# Shaping a minibinder for a charged site on cytochrome C

This site on cytochrome C from a Campylobacterales bacterium presents both kinds of charge at once. Arginines project from a helix, while a loop offers aspartates, a proline, alanines and backbone groups. A binder has to repay the cost of stripping water from this surface with few large hydrophobic side chains to grip.

Target sequence: MKCSTKKITGIMLFLLCTVNTFAASGAELAKKLNLNAGDKASRQWERVFSSSDKLKEIGAAGLSDGEKSALKAYLIDHAADSDKPAAAGK

Starting minibinder, 77 residues: QSFIESVRKKVDAILELFVIKRTISADDAIDSVNKIFNSARAEARKSFSGKELEEMQRMLRDMQRTTVRTIEALEAQ

Computed backbone of the complex, before any changes:
């Protein structure tokens, strides 16, 4: 999106608002990384996201902070001991 | 029925190691239980179809959740 600026410098445009809401959902990230939330309990997922080595093992080390947060929340919400555990391979 | 019984026997073996023999941690018990149920659901897809498979998958998911929550509750004691 481009914003019009005042005529102080007619050709110099300051595009300060980009409206992008394309954050991948935690579910989409889990699918891309081939992670099954039901493989671990919530507390085990917490430990994964607290360890850079474990994050690297699941392929999540390269994700942005926002993506890591979304993925972690999804995995915990559907963990083996949650109210909605994900089945393996689903 | 005998399919579910075989799954229960495998889970009971893990619970014996955790509760009675105390030779594995809660985390190890949960990992083993999760693997048992992942394998059971994959085997169910080979053996059942349609509504019977759906019911089996739901039953396996419920058993897994109950078992994992039980291990967590026992650890907290």
């Amino acid at each position: 999106m481009k914003c019009s600026t005042k005529k102080i410098t007619g050709i110099m445009l300051f595009l300060l608002c980009t409206v992008n809401t394309f954050a991948a959902s935690g579910a989409e990230l889990a699918k891309k990384l081939n992670l099954n939330a039901g493989d671990k309990a919530s507390r085990q997922w917490e430990r994964v996201f607290s360890s850079s080595d474990k994050l690297k093992e699941i392929g999540a080390a390269g994700l942005s902070d926002g993506e890591k947060s979304a993925l972690k929340a999804y995995l915990i919400d559907h963990a083996a001991d949650s109210d909605k555990p994900a089945a393996a391979g689903k | 029925q005998s399919f579910i019984e075989s799954v229960r026997k495998k889970v009971d073996a893990i619970l014996e190691l955790f509760v009675i023999k105390r030779t594995i941690s809660a985390d190890d018990a949960i990992d083993s239980v999760n693997k048992i149920f992942n394998s059971a659901r994959a085997e169910a897809r080979k053996s059942f179809s349609g509504k019977e498979l759906e019911e089996m998958q739901r039953m396996l998911r419920d058993m897994q959740r109950t078992t994992v929550r039980t291990i967590e509750a026992l650890e907290a004691q």

Every structure and outcome here is a computer prediction, with nothing measured in the laboratory.

The starting binder faces the target with helices 2 and 3. Its D27 forms salt bridges with target R43 and R47, its E75 with target R43, and its R69 with target D83. Each round modifies the current lead, the best design so far. Residues belong to the binder unless marked as the target's.

## Round 1: E72R

E72R ranks far worse than the start. In helix 3, E72 rests against target D81, bringing two negative charges together. Arginine could in principle turn that repulsion into attraction, but the variant has no reliable pose, so contacts cannot explain the loss.

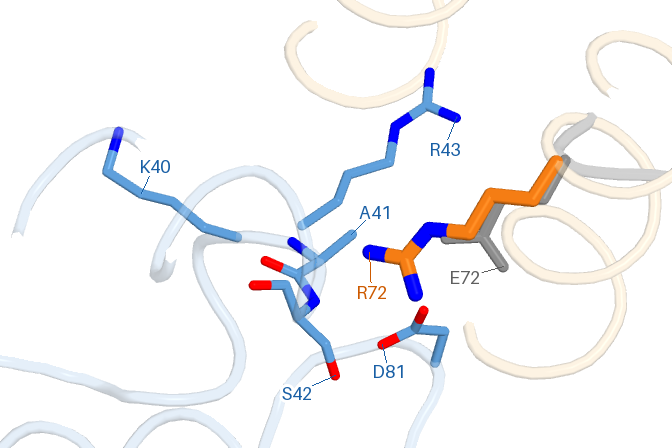
E72R overlaid on the earlier pose near target R43 and D81, with the old side chain gray, the new one orange and target residues blue. The close-ups each come from a single predicted structure, whose polar contacts are dashed; the text counts only contacts that most of the models share.

## Round 2: E72N

E72N ranks worse. Asparagine removes the charge beside target D81 while staying polar, and the binder's placement becomes uncertain. Relieving the repulsion is apparently not enough.

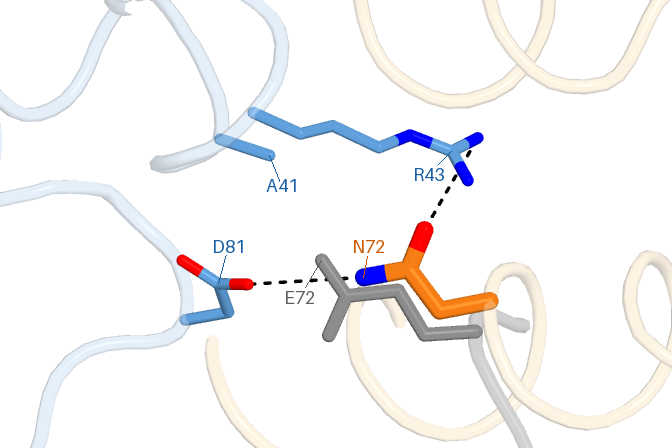
E72N beside target A41, R43 and D81.

## Round 3: E72I

E72I ranks better and becomes the current lead. The like-charge pairing disappears, and isoleucine only grazes target R43 and D81. Since asparagine also removes the charge, the advantage may lie in a nonpolar side chain that sheds water cheaply.

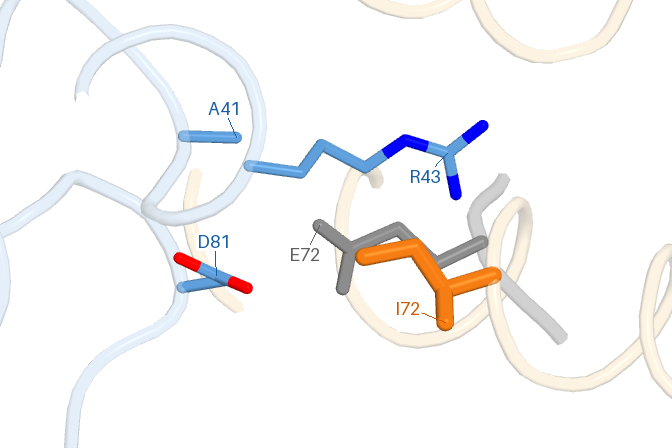
E72I among target A41, R43 and D81.

## Round 4: I30L

With I30L, the design ranks worse. I30, in helix 2, lies against target Q44, and leucine reaches target R43 as well. The extra contact brings no benefit, perhaps because leucine's different branching fits less comfortably.

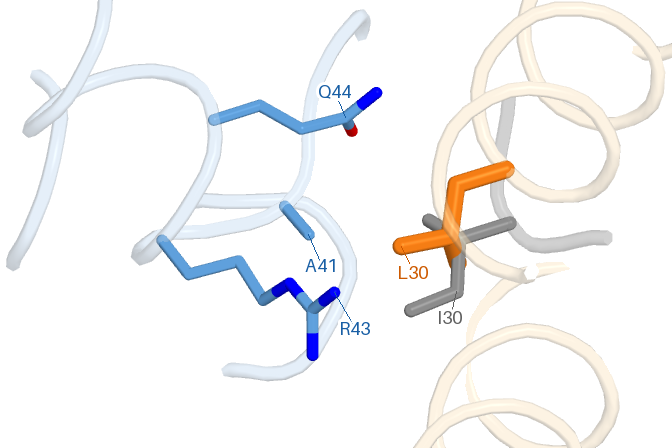
I30L facing target A41, R43 and Q44.

## Round 5: R45K

R45K leaves the ranking about level and is not kept. R45, in helix 2, brushes target A88 and G89, while lysine makes no lasting contact. So light a touch probably contributes little.

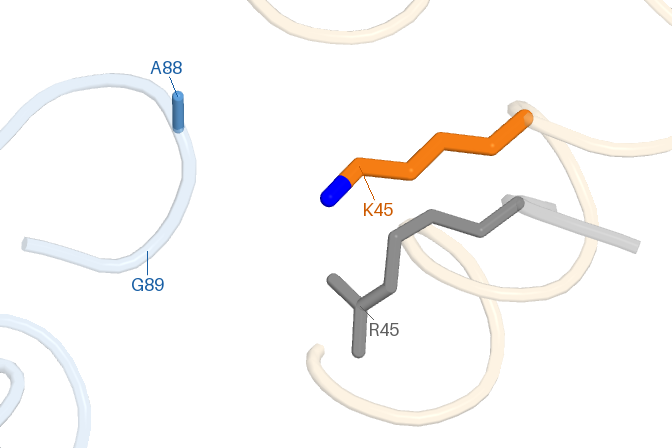
R45K near target A88 and G89.

## Round 6: V68D

V68D ranks worse. Valine in helix 3 sits against target D81, whereas the aspartate variant cannot be placed with confidence. Swapping a nonpolar contact for an acid beside another acid probably introduces repulsion.

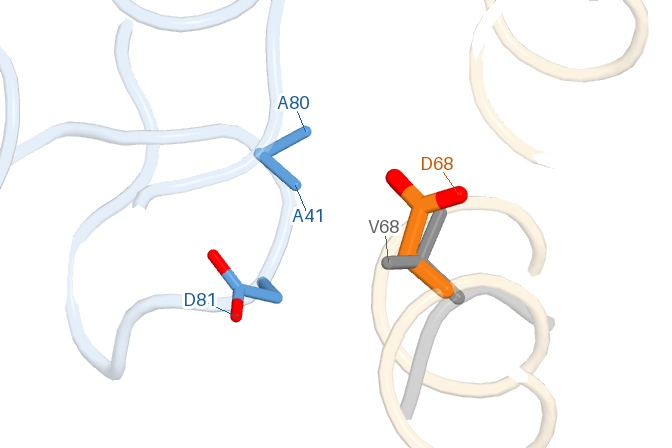
V68D with target A41, A80 and D81.

## Round 7: I72H

I72H ranks far worse, so isoleucine stays. Its light contacts with target R43 and D81 give way to an uncertain pose. Histidine's polar ring may suit this spot poorly, consistent with isoleucine outranking every polar residue tried here.

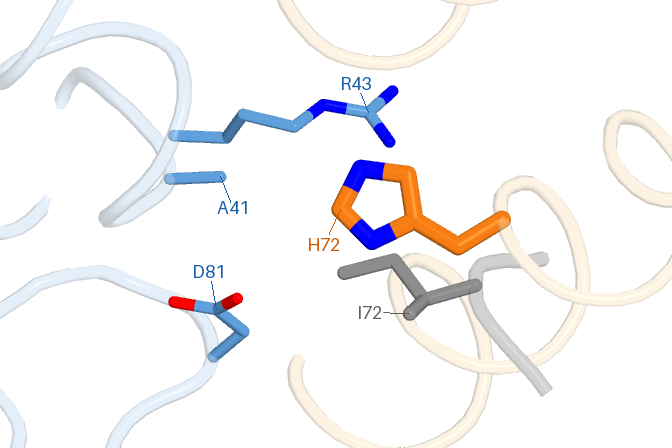
I72H beside target A41, R43 and D81.

## Round 8: A26F

The A26F variant ranks far worse. The small alanine in helix 2 just reaches target R43, and no trustworthy pose emerges with phenylalanine. A large ring might crowd that arginine, the partner of binder D27 and E75.

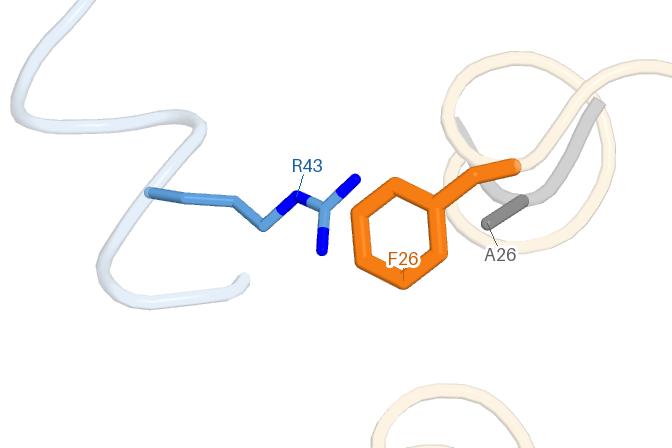
A26F overlaid on the earlier pose beside target R43.

## Round 9: R69Q

R69Q ranks worse. From helix 3, R69 lies against target D81, hydrogen-bonds to the backbone of target D81 and S82, and forms a salt bridge with target D83. The variant's pose is uncertain, but shorter, neutral glutamine is unlikely to do all these jobs.

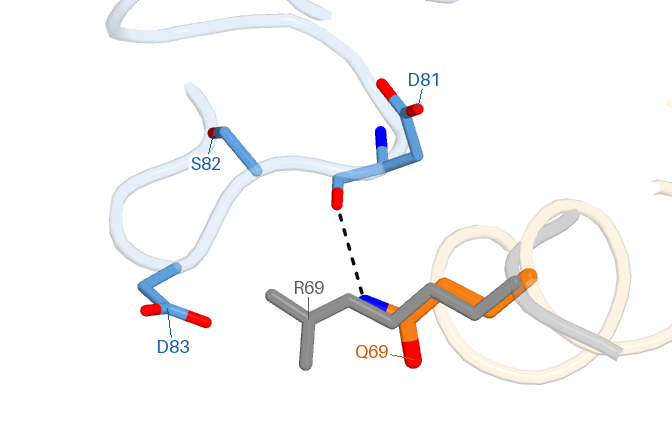
R69Q facing target D81, S82 and D83.

## Round 10: R65Q

R65Q ranks better and joins E72I in the current lead. R65, in helix 3, contacts target A80, D81 and P85 and hydrogen-bonds to the backbone of target D83. Glutamine keeps the proline contact and bonds to the backbone of target S82 instead. A compact amide may fit this loop more easily, even though it touches less of it.

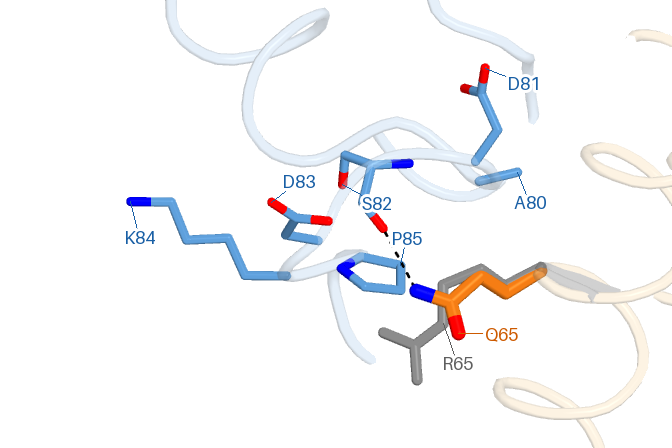
R65Q along the target loop from A80 to P85.

## Round 11: N38R + R41I + E75Q

Together, N38R + R41I + E75Q rank far worse. In the current lead, N38 touches target D39, R41 pairs with that aspartate and contacts target A88, and E75 pairs with target R43. The variant has no dependable pose. Removing the charges behind those salt bridges is a plausible cause, but no single change can be blamed.

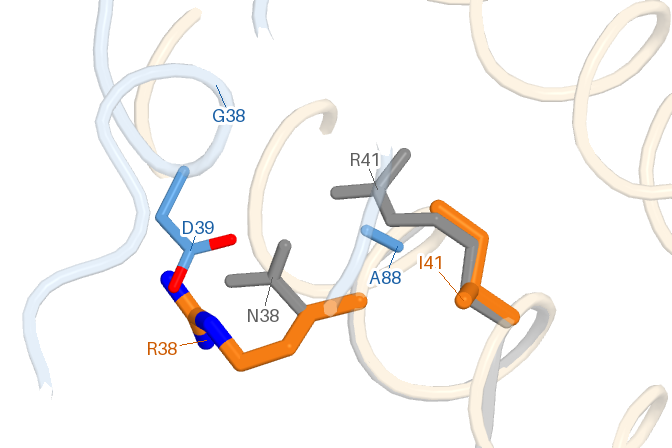
N38R and R41I overlaid on the earlier pose near target G38, D39 and A88.

## Round 12: R69K

R69K ranks far worse. Lysine still touches target D81 but loses the backbone hydrogen bonds and the salt bridge to target D83. Binder N34, Q64 and V68 also lose contacts with target Q44, A80 and D81, respectively. Positive charge alone seems unable to replace arginine's flat guanidinium group, which can span neighboring acceptors.

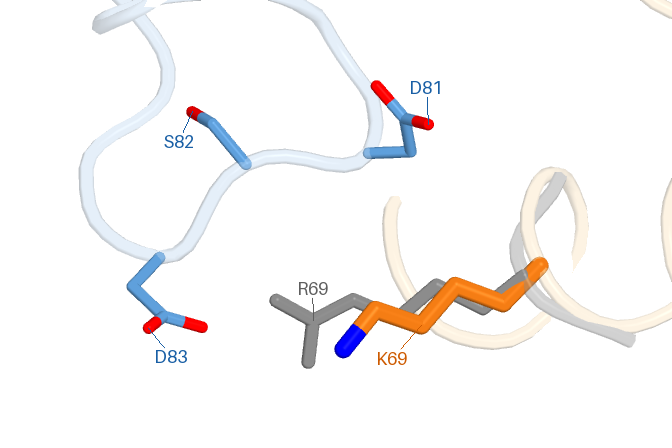
R69K beside target D81, S82 and D83.

## Round 13: D31W

With D31W, the design ranks far worse. D31, in helix 2, only skims target Q44 in the current lead, and the variant's placement is unreliable. That faint contact does not explain the drop, though tryptophan may simply be too bulky.

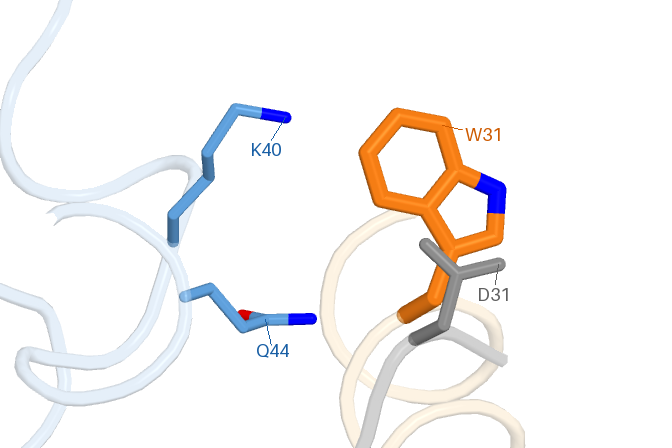
D31W near target K40 and Q44.

## Round 14: Q64H

Q64H ranks far better and is carried forward. Q64, in helix 3, hydrogen-bonds to the backbone of target G38 and rests on target A80. Histidine keeps only the alanine contact, and binder N34 stops touching target D39. The ring may sit more snugly, but the contacts do not account for so large a gain.

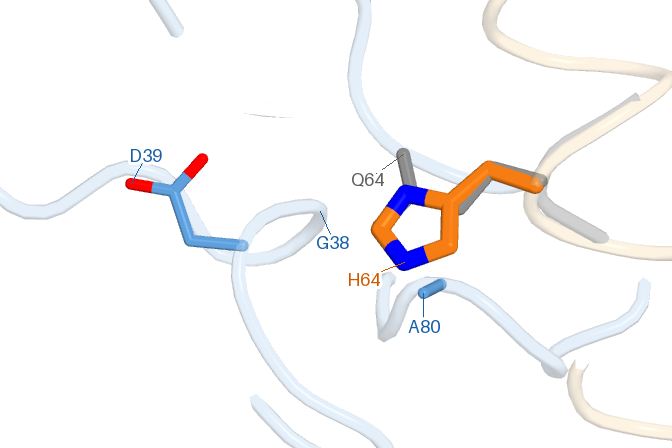
Q64H with target G38, D39 and A80.

## Round 15: N34A + N38K + R61I

N34A + N38K + R61I ranks better, and all three enter the current lead. In helix 2, position 34 trades a hydrogen bond to target Q44 for packing against target D39, and position 38 moves from that aspartate to target G89. In helix 3, I61 keeps arginine's contact with target P85 and adds target A87.

Elsewhere, I30 gains contacts with target A41 and Q44. R41 gives up its salt bridge to target D39 and shifts its packing from target A88 to A87. Better nonpolar packing may explain the gain, but the credit belongs to the set.

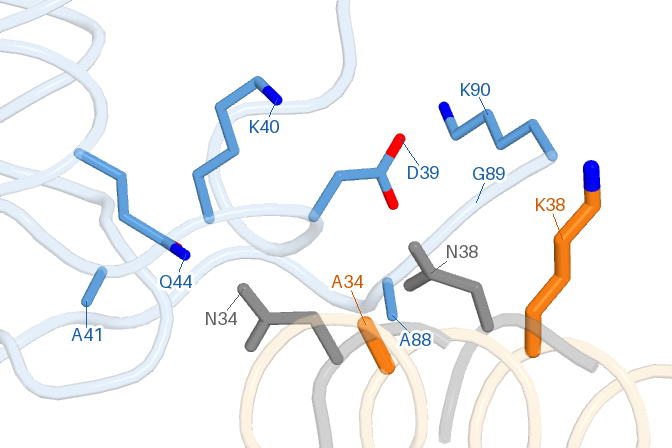
N34A and N38K near target D39, Q44 and G89.

## Round 16: I20V

I20V ranks about the same and is set aside. Neither side chain at this helix 1 position makes a steady target contact, which probably explains the indifference.

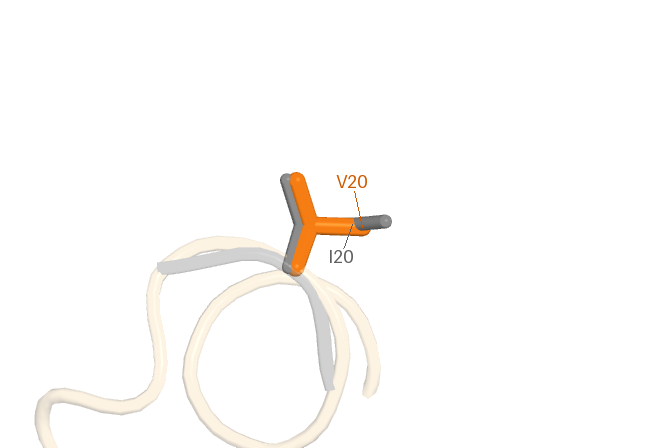
I20V, with no target residue close enough to draw.

## Round 17: D27E + H64F + R69Q

The combination D27E + H64F + R69Q ranks far worse. The pose shifts, and E27 keeps the salt bridge to target R47 but loses the one to target R43. F64 reaches target D39 and K40 as well as A80, while Q69 replaces arginine's network with a hydrogen bond to the backbone of target A80. New salt bridges, from D31 to target R47 and from R41 to target D39, evidently do not compensate. R69Q is a suspect because it also ranks worse alone, though the other changes may contribute.

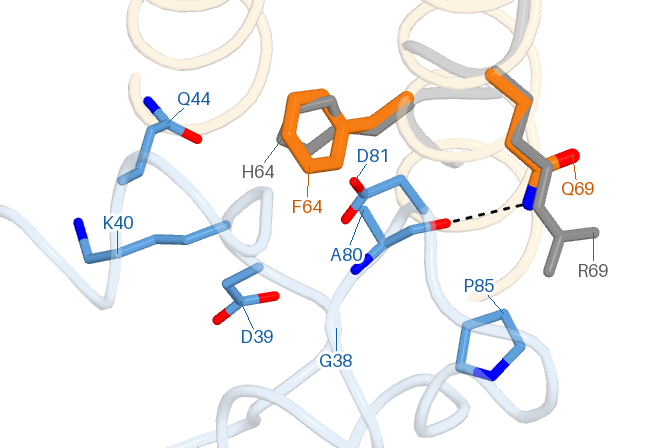
H64F and R69Q near target D39, K40, A80 and D81, with the old binder overlaid on the new pose.

## Round 18: A26V + R41Y + R69N

A26V + R41Y + R69N ranks worse. Like alanine, V26 only grazes target R43. Y41 lies against target A87 and A88 without arginine's hydrogen bond to the latter's backbone. N69 touches target D81 but loses arginine's polar bonds to the loop. D27 also exchanges its salt bridge to target R43 for a hydrogen bond to target Q44. These polar losses probably matter, though their shares cannot be separated.

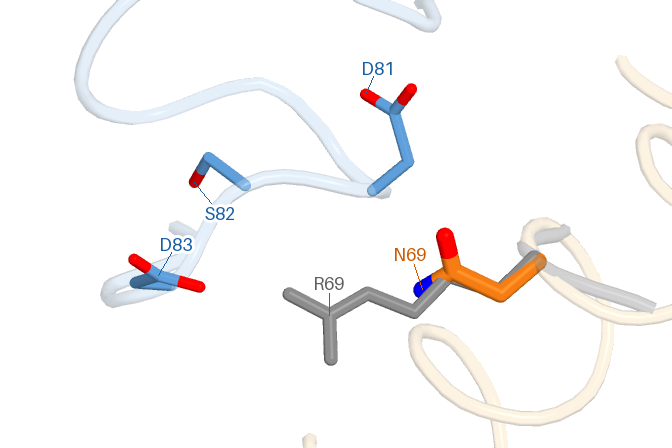
R69N facing target D81, S82 and D83.

## E72I + R65Q + Q64H + N34A + N38K + R61I

The best design overall is the round 15 lead, which carries these six changes. It ranks far better than the start, and its interface is predicted with confidence.

Final sequence: QSFIESVRKKVDAILELFVIKRTISADDAIDSVAKIFKSARAEARKSFSGKELEEMQRMLIDMHQTTVRTIIALEAQ

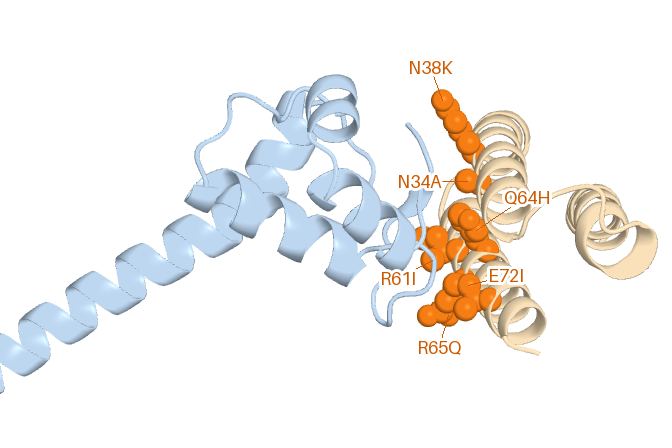
The final complex, with the target pale blue, the binder pale orange and the changed side chains as orange spheres.

## What this target wants from a binder

At the target's acidic loop, the predictions favor arginine at binder position 69, engaging both the backbone and target D83. Every design with lysine, glutamine or asparagine there ranks worse. Along the same helix, they favor nonpolar V68 and I72 beside target D81, a neutral amide at 65 for the loop backbone, and histidine at 64 against target A80.

At the basic patch, the favored design keeps acids: D27 for target R43 and R47, and E75 for target R43. Neither is tested alone. I30 and D31 meet target Q44, R41 meets target A87 and A88, and A34, K38 and I61 are favored as a group.

The predictions disfavor large aromatics at 26 and 31, leucine at 30, an acid at 68, and charged or polar residues at 72. In general, they favor charge where it has a well-placed partner and modest, uncharged side chains in between.